A nanobody against a betaproteobacterial cupin domain

A phenylalanine lay on one strand of the site, with a leucine nearby and aspartates scattered around it. The target was a cupin domain-containing protein from Betaproteobacteria, and the binder was a nanobody of 113 residues. All structures and binding effects described here were computed, and none was measured.

Target sequence: MVRRIVTIDNDQDRSFALADDHLQNPLLDPARPGFFRQKIWLTDSSPAVIHDLAWIDDVPELLEPLAGGSIFHIYQFPPDRVWLENIDAKKIASFYKSVNAEHAMQTEQNLHPYLQKTQTLDLCVILKGEISLILDKETVVLHEGDTVVQRATRHAWSNHSSTPCVIAISSHCAK

Starting nanobody: DVQLVESGGGLVQPGGSLRLSCAASESISNFNTMAWYRQGPGEQRELVAVIHYEGLTRYADSVKGRFTISRDNAKNMVYLLMSNLRPEDTAVYYCNRGLRPPWGQGTQVTVSS

A model of the two together, with the target as the first chain:
Amino acid sequence: MVRRIVTIDNDQDRSFALADDHLQNPLLDPARPGFFRQKIWLTDSSPAVIHDLAWIDDVPELLEPLAGGSIFHIYQFPPDRVWLENIDAKKIASFYKSVNAEHAMQTEQNLHPYLQKTQTLDLCVILKGEISLILDKETVVLHEGDTVVQRATRHAWSNHSSTPCVIAISSHCAK
Amino acid sequence: DVQLVESGGGLVQPGGSLRLSCAASESISNFNTMAWYRQGPGEQRELVAVIHYEGLTRYADSVKGRFTISRDNAKNMVYLLMSNLRPEDTAVYYCNRGLRPPWGQGTQVTVSS
């Protein structure tokens, strides 16, 4: 479970933890047992509004941030072999529908079942394990500590290893 | 799993007062922070007041001077005393141990003449 600390100032500008807890109820994908995505925080503007603290949990699960905003997630990707032989187009579409992102699915010249394209700048870091970033012209193998700047391009995350991979991704609305 | 049950809401005239209560199913002395939130009709849930174990507080600007949060660790209770209520204070009020889903059922406060 992902631990999240949320800080706040008191009325005398002295800081403390508003929240310090292990987050529950991550987004799951039934088609990929072991997949999860945990929403940590989001913003709806740039600069971010600090004083609007509670509504984050009321926003539906989204793949792309709100206009002008951002979303920070922790992802876990199971090994592809766990799910690849049982995947079909309906299961994939169901996942993207659940995050309001059917438009992000890439069906032409499909290099991976979850090939996607979002109008986002994604800042990514591999926290645990290894994973491959699938691009049209190459595949990049990534290990713990590696970083990715995903600049609104077609891509997929493919775990060719035997263990789960954990990735932190901050997605920013882009033009 | 800790249950928090909100109560004390109701219909009140502008300028009136209400005291909301939050009963916890286990000791709140283990929780550093307790908070009240509210969600008005068609609006997003917002922080109203927060109280730290050592008595540090923060209030939303819209309620400063009118609302007082308190906690009674011995009784496992958190309170929100609301004074000089206004129509814009109409909302469902939620108690929480910081910012932790799932949210309870809340208690409805309606300020209307």

Numbering runs sequentially along each chain rather than by an antibody scheme. Every mutation was made in the binder, on the best design so far, called the parent sequence.

The first mutant was Thr33Gln/Arg58Phe. In CDR1, Thr33 had hydrogen-bonded to the target's Ala17 backbone and rested on its Leu18. In CDR2, Arg58 had lain against target Ile8 and Asn10, hydrogen-bonding to His51 and the Asp9 backbone. Given these mutations, the binder was predicted to bind far worse. No reliable pose emerged. Phenylalanine cannot donate arginine's hydrogen bonds, though the longer glutamine may also have fitted poorly.

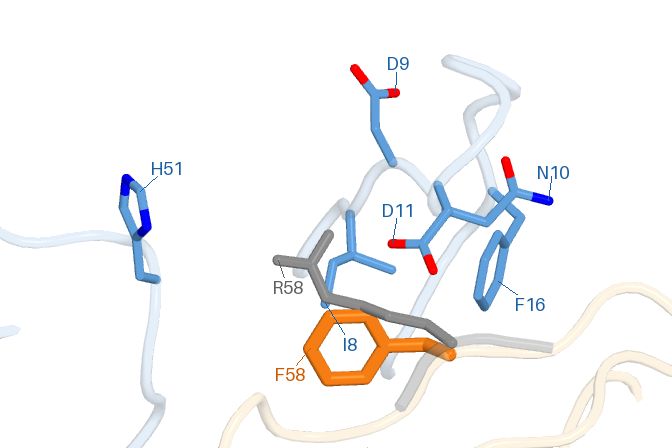
Arg58Phe near target Ile8, Asp9, Asn10 and His51, with the old side chain gray, the new one orange and target residues blue. Dashes in these pictures mark polar contacts in a single prediction; the text follows the consensus of the predictions, so the two can differ.

Thr57Ile/Arg58Ser changed the same arginine and its neighbor, whose backbone had paired with that of target Asp11. The pair made predicted binding weaker. Ile57 kept the backbone bond, and Ser58 still reached target Ile8 and Asp9 but not Asn10 or His51, suggesting that side-chain length mattered.

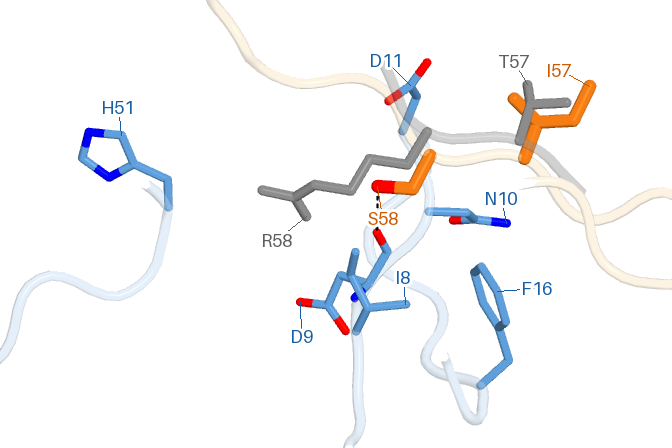
Thr57Ile/Arg58Ser near target Ile8, Asp9, Asn10, Asp11 and His51.

His52Trp/Arg58Lys enlarged a CDR2 ring that had rested on target Phe16 and exchanged the arginine for another cation. Of the two sequences, the parent was by far the better predicted binder. The mutant had no dependable pose. Tryptophan may have been too bulky, or lysine a poor substitute for the branched guanidinium group.

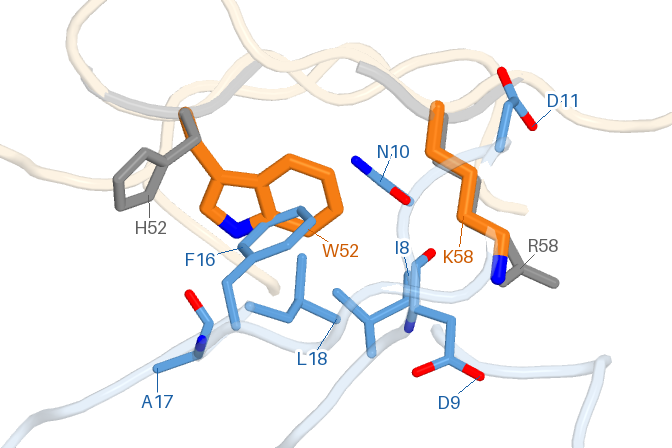
His52Trp/Arg58Lys, overlaid on the parent's pose, near target Ile8, Asp9, Asn10 and Phe16.

Arg58Tyr/Leu99Gly combined a ring at 58 with removal of a CDR3 side chain. Leu99 had packed against target Trp41 and Ala54, its backbone bonding to Arg4. So altered, the binder was expected to bind much worse. It could not be placed with confidence, perhaps because both a charge and a hydrophobic anchor were gone.

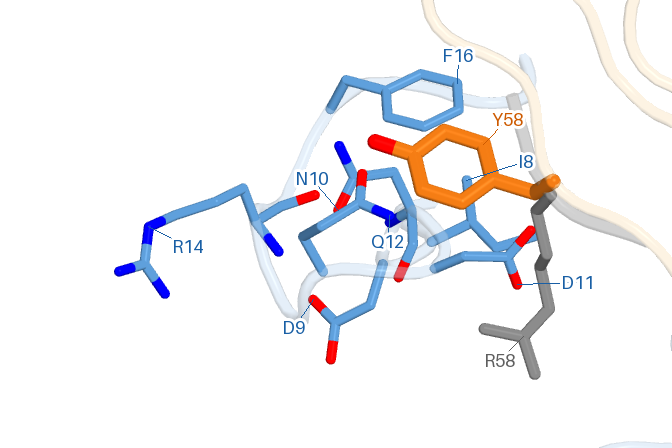
Arg58Tyr, overlaid on the parent's pose, near target Ile8, Asp9, Asn10 and Phe16.

In Leu56Asn/Pro101Ser, the CDR2 leucine had only grazed target Asn10 and Phe16, while the CDR3 proline had leaned on target Asp57. These mutations strengthened predicted binding, and the mutant became the parent. Asn56 hydrogen-bonded to target Asn10, Ser101 scarcely met the aspartate, and framework Gln44 gained contact with target Leu53. Pairing amide with amide plausibly accounted for some of the gain.

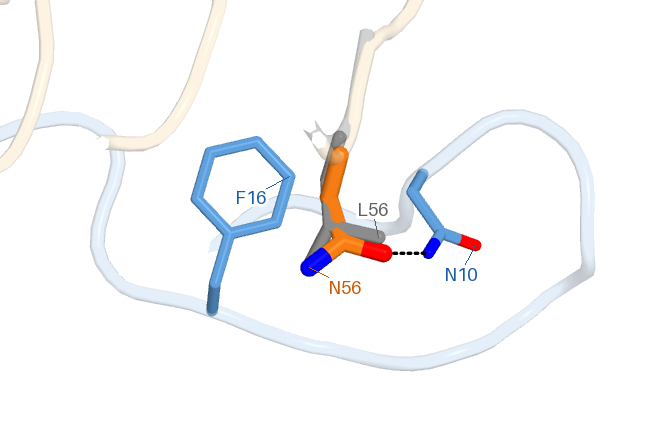
Leu56Asn beside target Asn10 and Phe16.

Asn56Gln/Arg100Leu lengthened that amide and replaced a CDR3 arginine that had formed a salt bridge with target Asp21. The parent sequence was predicted to be much the better binder. Gln56 retained the bond to target Asn10 and touched Phe16, and binder Thr33 shifted its hydrogen bond from target Ala17 to Leu18. Leu100 still lay against the aspartate but could not pair with its charge, the likelier cause.

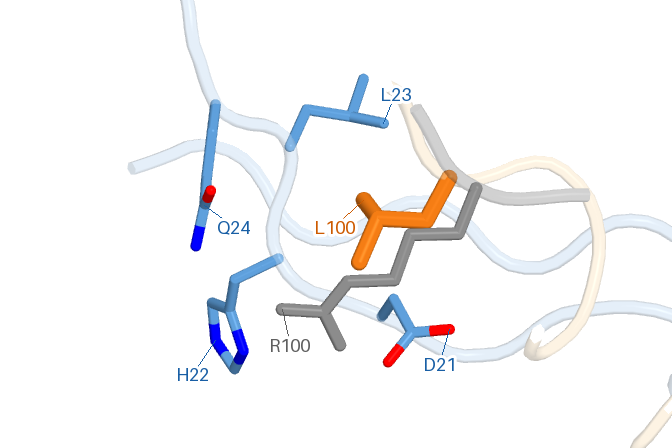
Arg100Leu near target Asp21, His22 and Gln24.

Leu99Arg/Arg100Leu swapped the residues facing target Trp41 and Ala54 on one hand and Asp21 on the other. With this exchange, the binder was computed to bind far worse. No credible pose was found. Net charge was unchanged, so its placement probably mattered: a cation had taken a hydrophobic position and left an acidic partner.

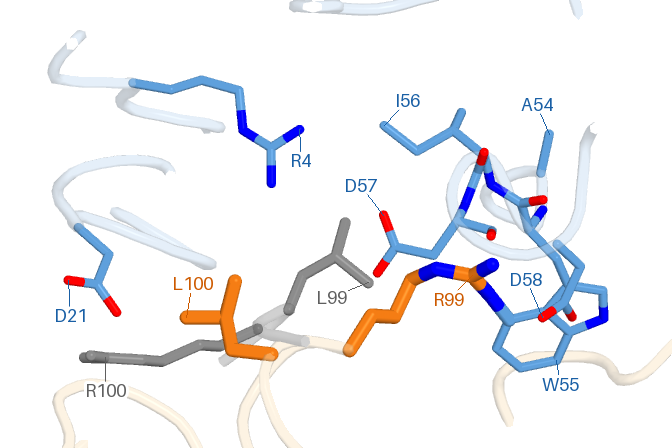
Leu99Arg/Arg100Leu near target Arg4, Asp21 and Ala54.

Gly98Pro/Ser101Asp altered CDR3 residues that had merely brushed target Leu18 and Asp57, respectively. The mutations weakened predicted binding. Pro98 packed against the leucine, and Asp101 brought like charge near the aspartate. Despite some new contacts elsewhere, framework Gln44 lost target Leu53 and Trp55, and Arg45 lost its backbone bond to target Ala54. The rigid proline may have displaced the loop, although repulsion could have contributed.

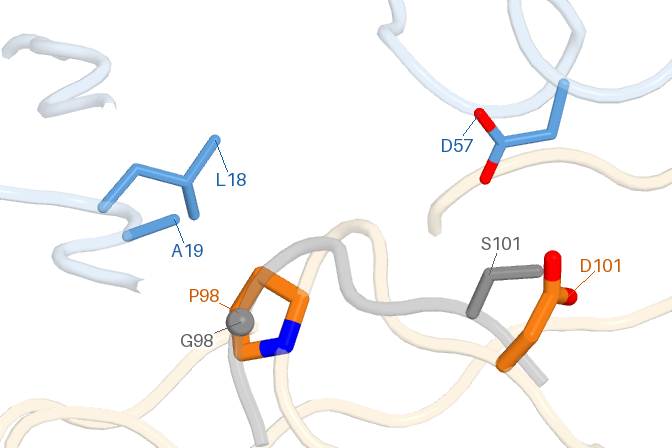
Gly98Pro/Ser101Asp near target Leu18, Ala19 and Asp57.

Leu99Gly/Ser101Phe removed the side chain lying on target Trp41 and Ala54 and put a ring where serine had skimmed target Asp57. Of mutant and parent, the parent was strongly favored in the prediction. The mutant lacked a trustworthy pose, suggesting that the ring could not make up for the leucine.

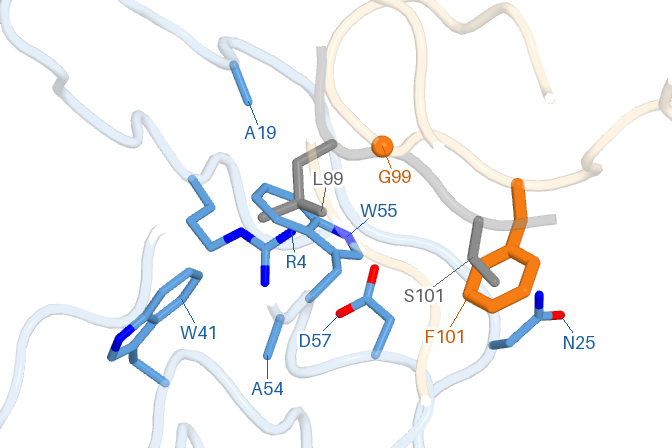
Leu99Gly/Ser101Phe near target Trp41, Ala54 and Asp57.

Asn32Lys/Thr33Ser changed CDR1, where the asparagine had made no lasting contact and the threonine had touched target Ala17 and Leu18. Given this pair, the binder was expected to bind better, and it became the parent. Ser33 preserved the threonine's contacts. Lys32 packed against target Ala17 and formed a salt bridge with Asp20, despite nearby Arg3. Binder Arg97 also gained a bridge to target Asp21, and binder Asn56 met target Phe16. The added charge pairs offered the likeliest explanation.

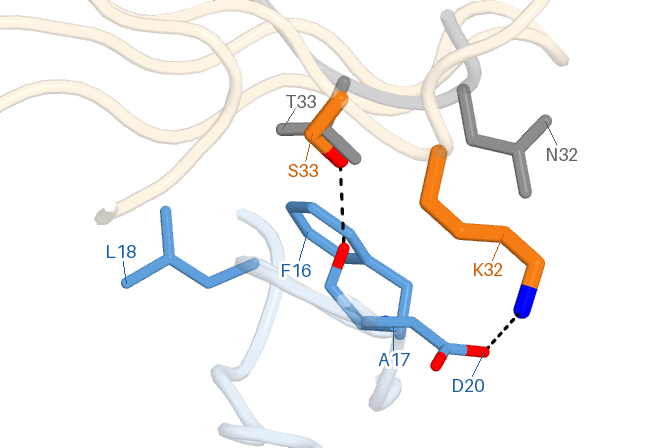
Asn32Lys/Thr33Ser near target Ala17, Leu18 and Asp20.

In Val50Ser/Asn56Phe, the CDR2 valine had sat against target Phe16 and Leu18, and the asparagine had bonded to target Asn10 while touching Phe16. The mutations made modelled binding much weaker. Ser50 hardly reached its partners, and Phe56 kept only the contact with the ring. Each position seemed to have received the polarity suited to the other.

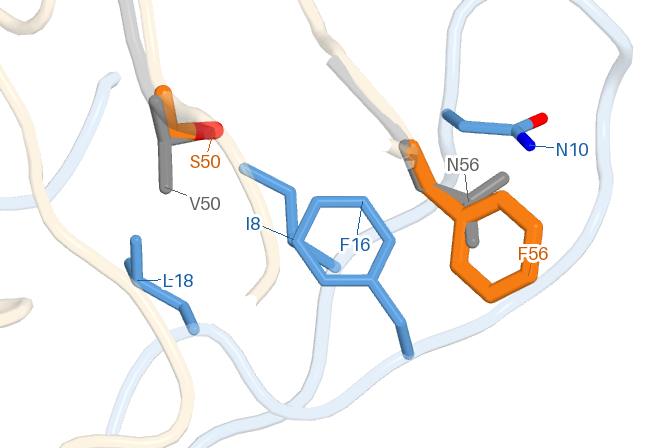
Val50Ser/Asn56Phe near target Asn10, Phe16 and Leu18.

Lys32Arg/Arg58Tyr replaced the lysine paired with target Asp20 and the arginine that now touched target Ile8, bonded to the Asp9 backbone and bridged to Asp52. The parent was the better predicted binder by a wide margin. Arg32 reproduced the lysine's contacts. Tyr58 packed against target Ile8 and Phe16 but lost both polar interactions, and framework Leu47 left target Asp52, so position 58 was probably responsible.

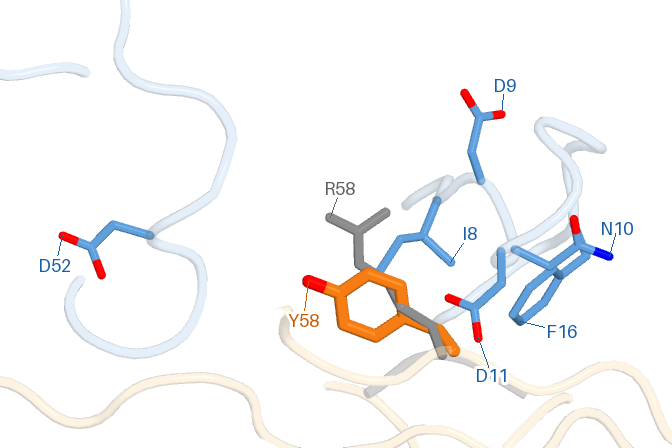
Arg58Tyr near target Ile8, Asp9, Phe16 and Asp52.

Tyr59Trp/Arg97Gln enlarged a CDR2 residue in faint contact with target Asp11 and neutralized a CDR3 partner of target Asp21. Carrying both, the binder was predicted to bind far worse. Trp59 remained marginal and Gln97 made no steady contact, which pointed to the lost salt bridge.

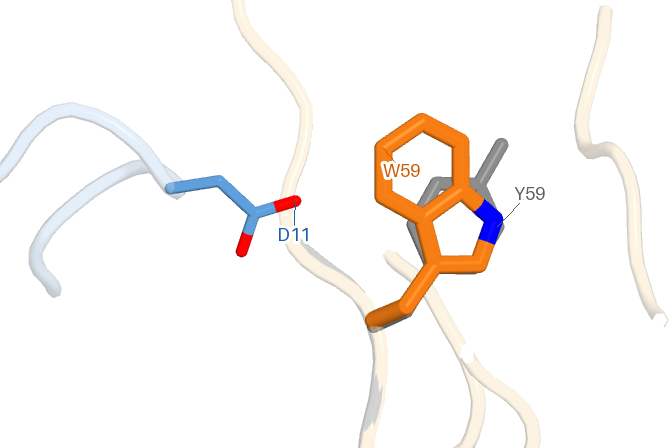
Tyr59Trp beside target Asp11.

His52Tyr/Arg58Tyr put phenolic rings in place of the histidine on target Phe16 and the arginine reaching target Ile8, Asp9 and Asp52. This made computed binding much weaker. No convincing pose resulted. Tyr58 had permitted one alongside Arg32, so crowding at binder position 52 may have added to the damage.

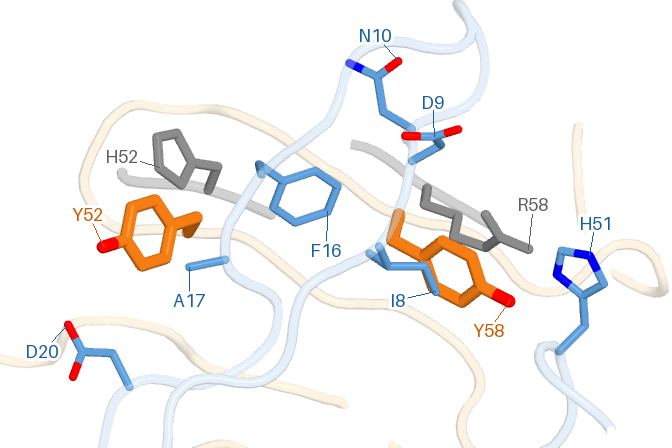
His52Tyr/Arg58Tyr near target Ile8, Asp9 and Phe16.

Glu54Asp/Ser101Asp shortened a CDR2 residue with no steady target contact and changed the serine that had grazed target Asp57. Of the two sequences, the mutant was the better predicted binder, and it was kept. Binder Asp54 still made no steady contact. Asp101 hydrogen-bonded to the target aspartate through its backbone despite their like charges. Binder Leu99 gained target Leu18 and Ile56, while binder Asn56 left target Phe16. A better-seated CDR3 may have outweighed the repulsion, hinting that proline had been the earlier difficulty, though neither mutation was tested alone.

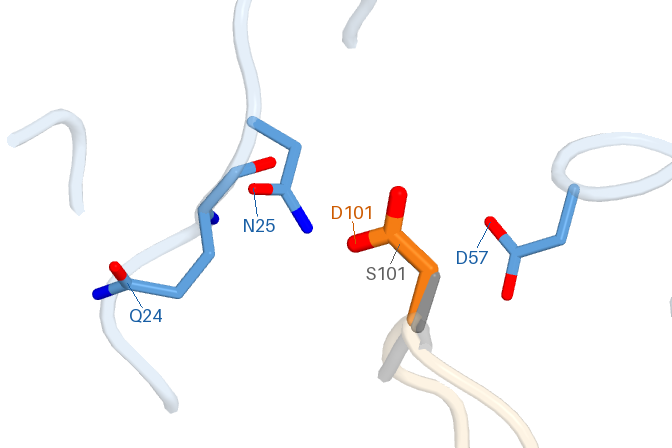
Ser101Asp near target Gln24, Asn25 and Asp57.

The best design overall carried Asn32Lys/Thr33Ser/Glu54Asp/Leu56Asn/Pro101Asp. It had a confidently modelled interface and was predicted to bind far better than the starting nanobody.

Final nanobody: DVQLVESGGGLVQPGGSLRLSCAASESISNFKSMAWYRQGPGEQRELVAVIHYDGNTRYADSVKGRFTISRDNAKNMVYLLMSNLRPEDTAVYYCNRGLRDPWGQGTQVTVSS

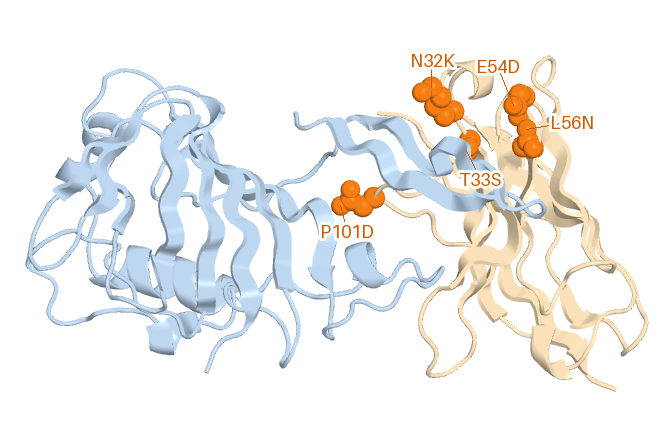
The final complex, with the target pale blue, the binder pale orange and side chains that differ from the start as orange spheres.

Although mutations always came in pairs, the predictions favored a consistent pattern of cations facing the target's aspartates. Binder Lys32 met target Asp20, binder Arg97 and Arg100 met target Asp21, and binder Arg58 reached target Asp52 and the Asp9 backbone. Framework Arg45 and Lys64, never varied, paired with target Asp58 and Asp11. Packing came from moderate side chains: binder Val50 and His52 on target Phe16, and binder Leu99 among target Leu18, Trp41, Ala54 and Ile56. Small polar residues suited binder position 33, beside the target's Ala17 backbone, and position 56, beside its Asn10. Aspartate was accommodated at binder position 101, where the hydrogen bond came from the backbone.

The predictions disfavored every mutant that replaced binder Arg58, Arg97, Leu99 or Arg100. They also argued, less directly, against larger rings at binder position 52, serine at 50, phenylalanine at 56 and proline at 98.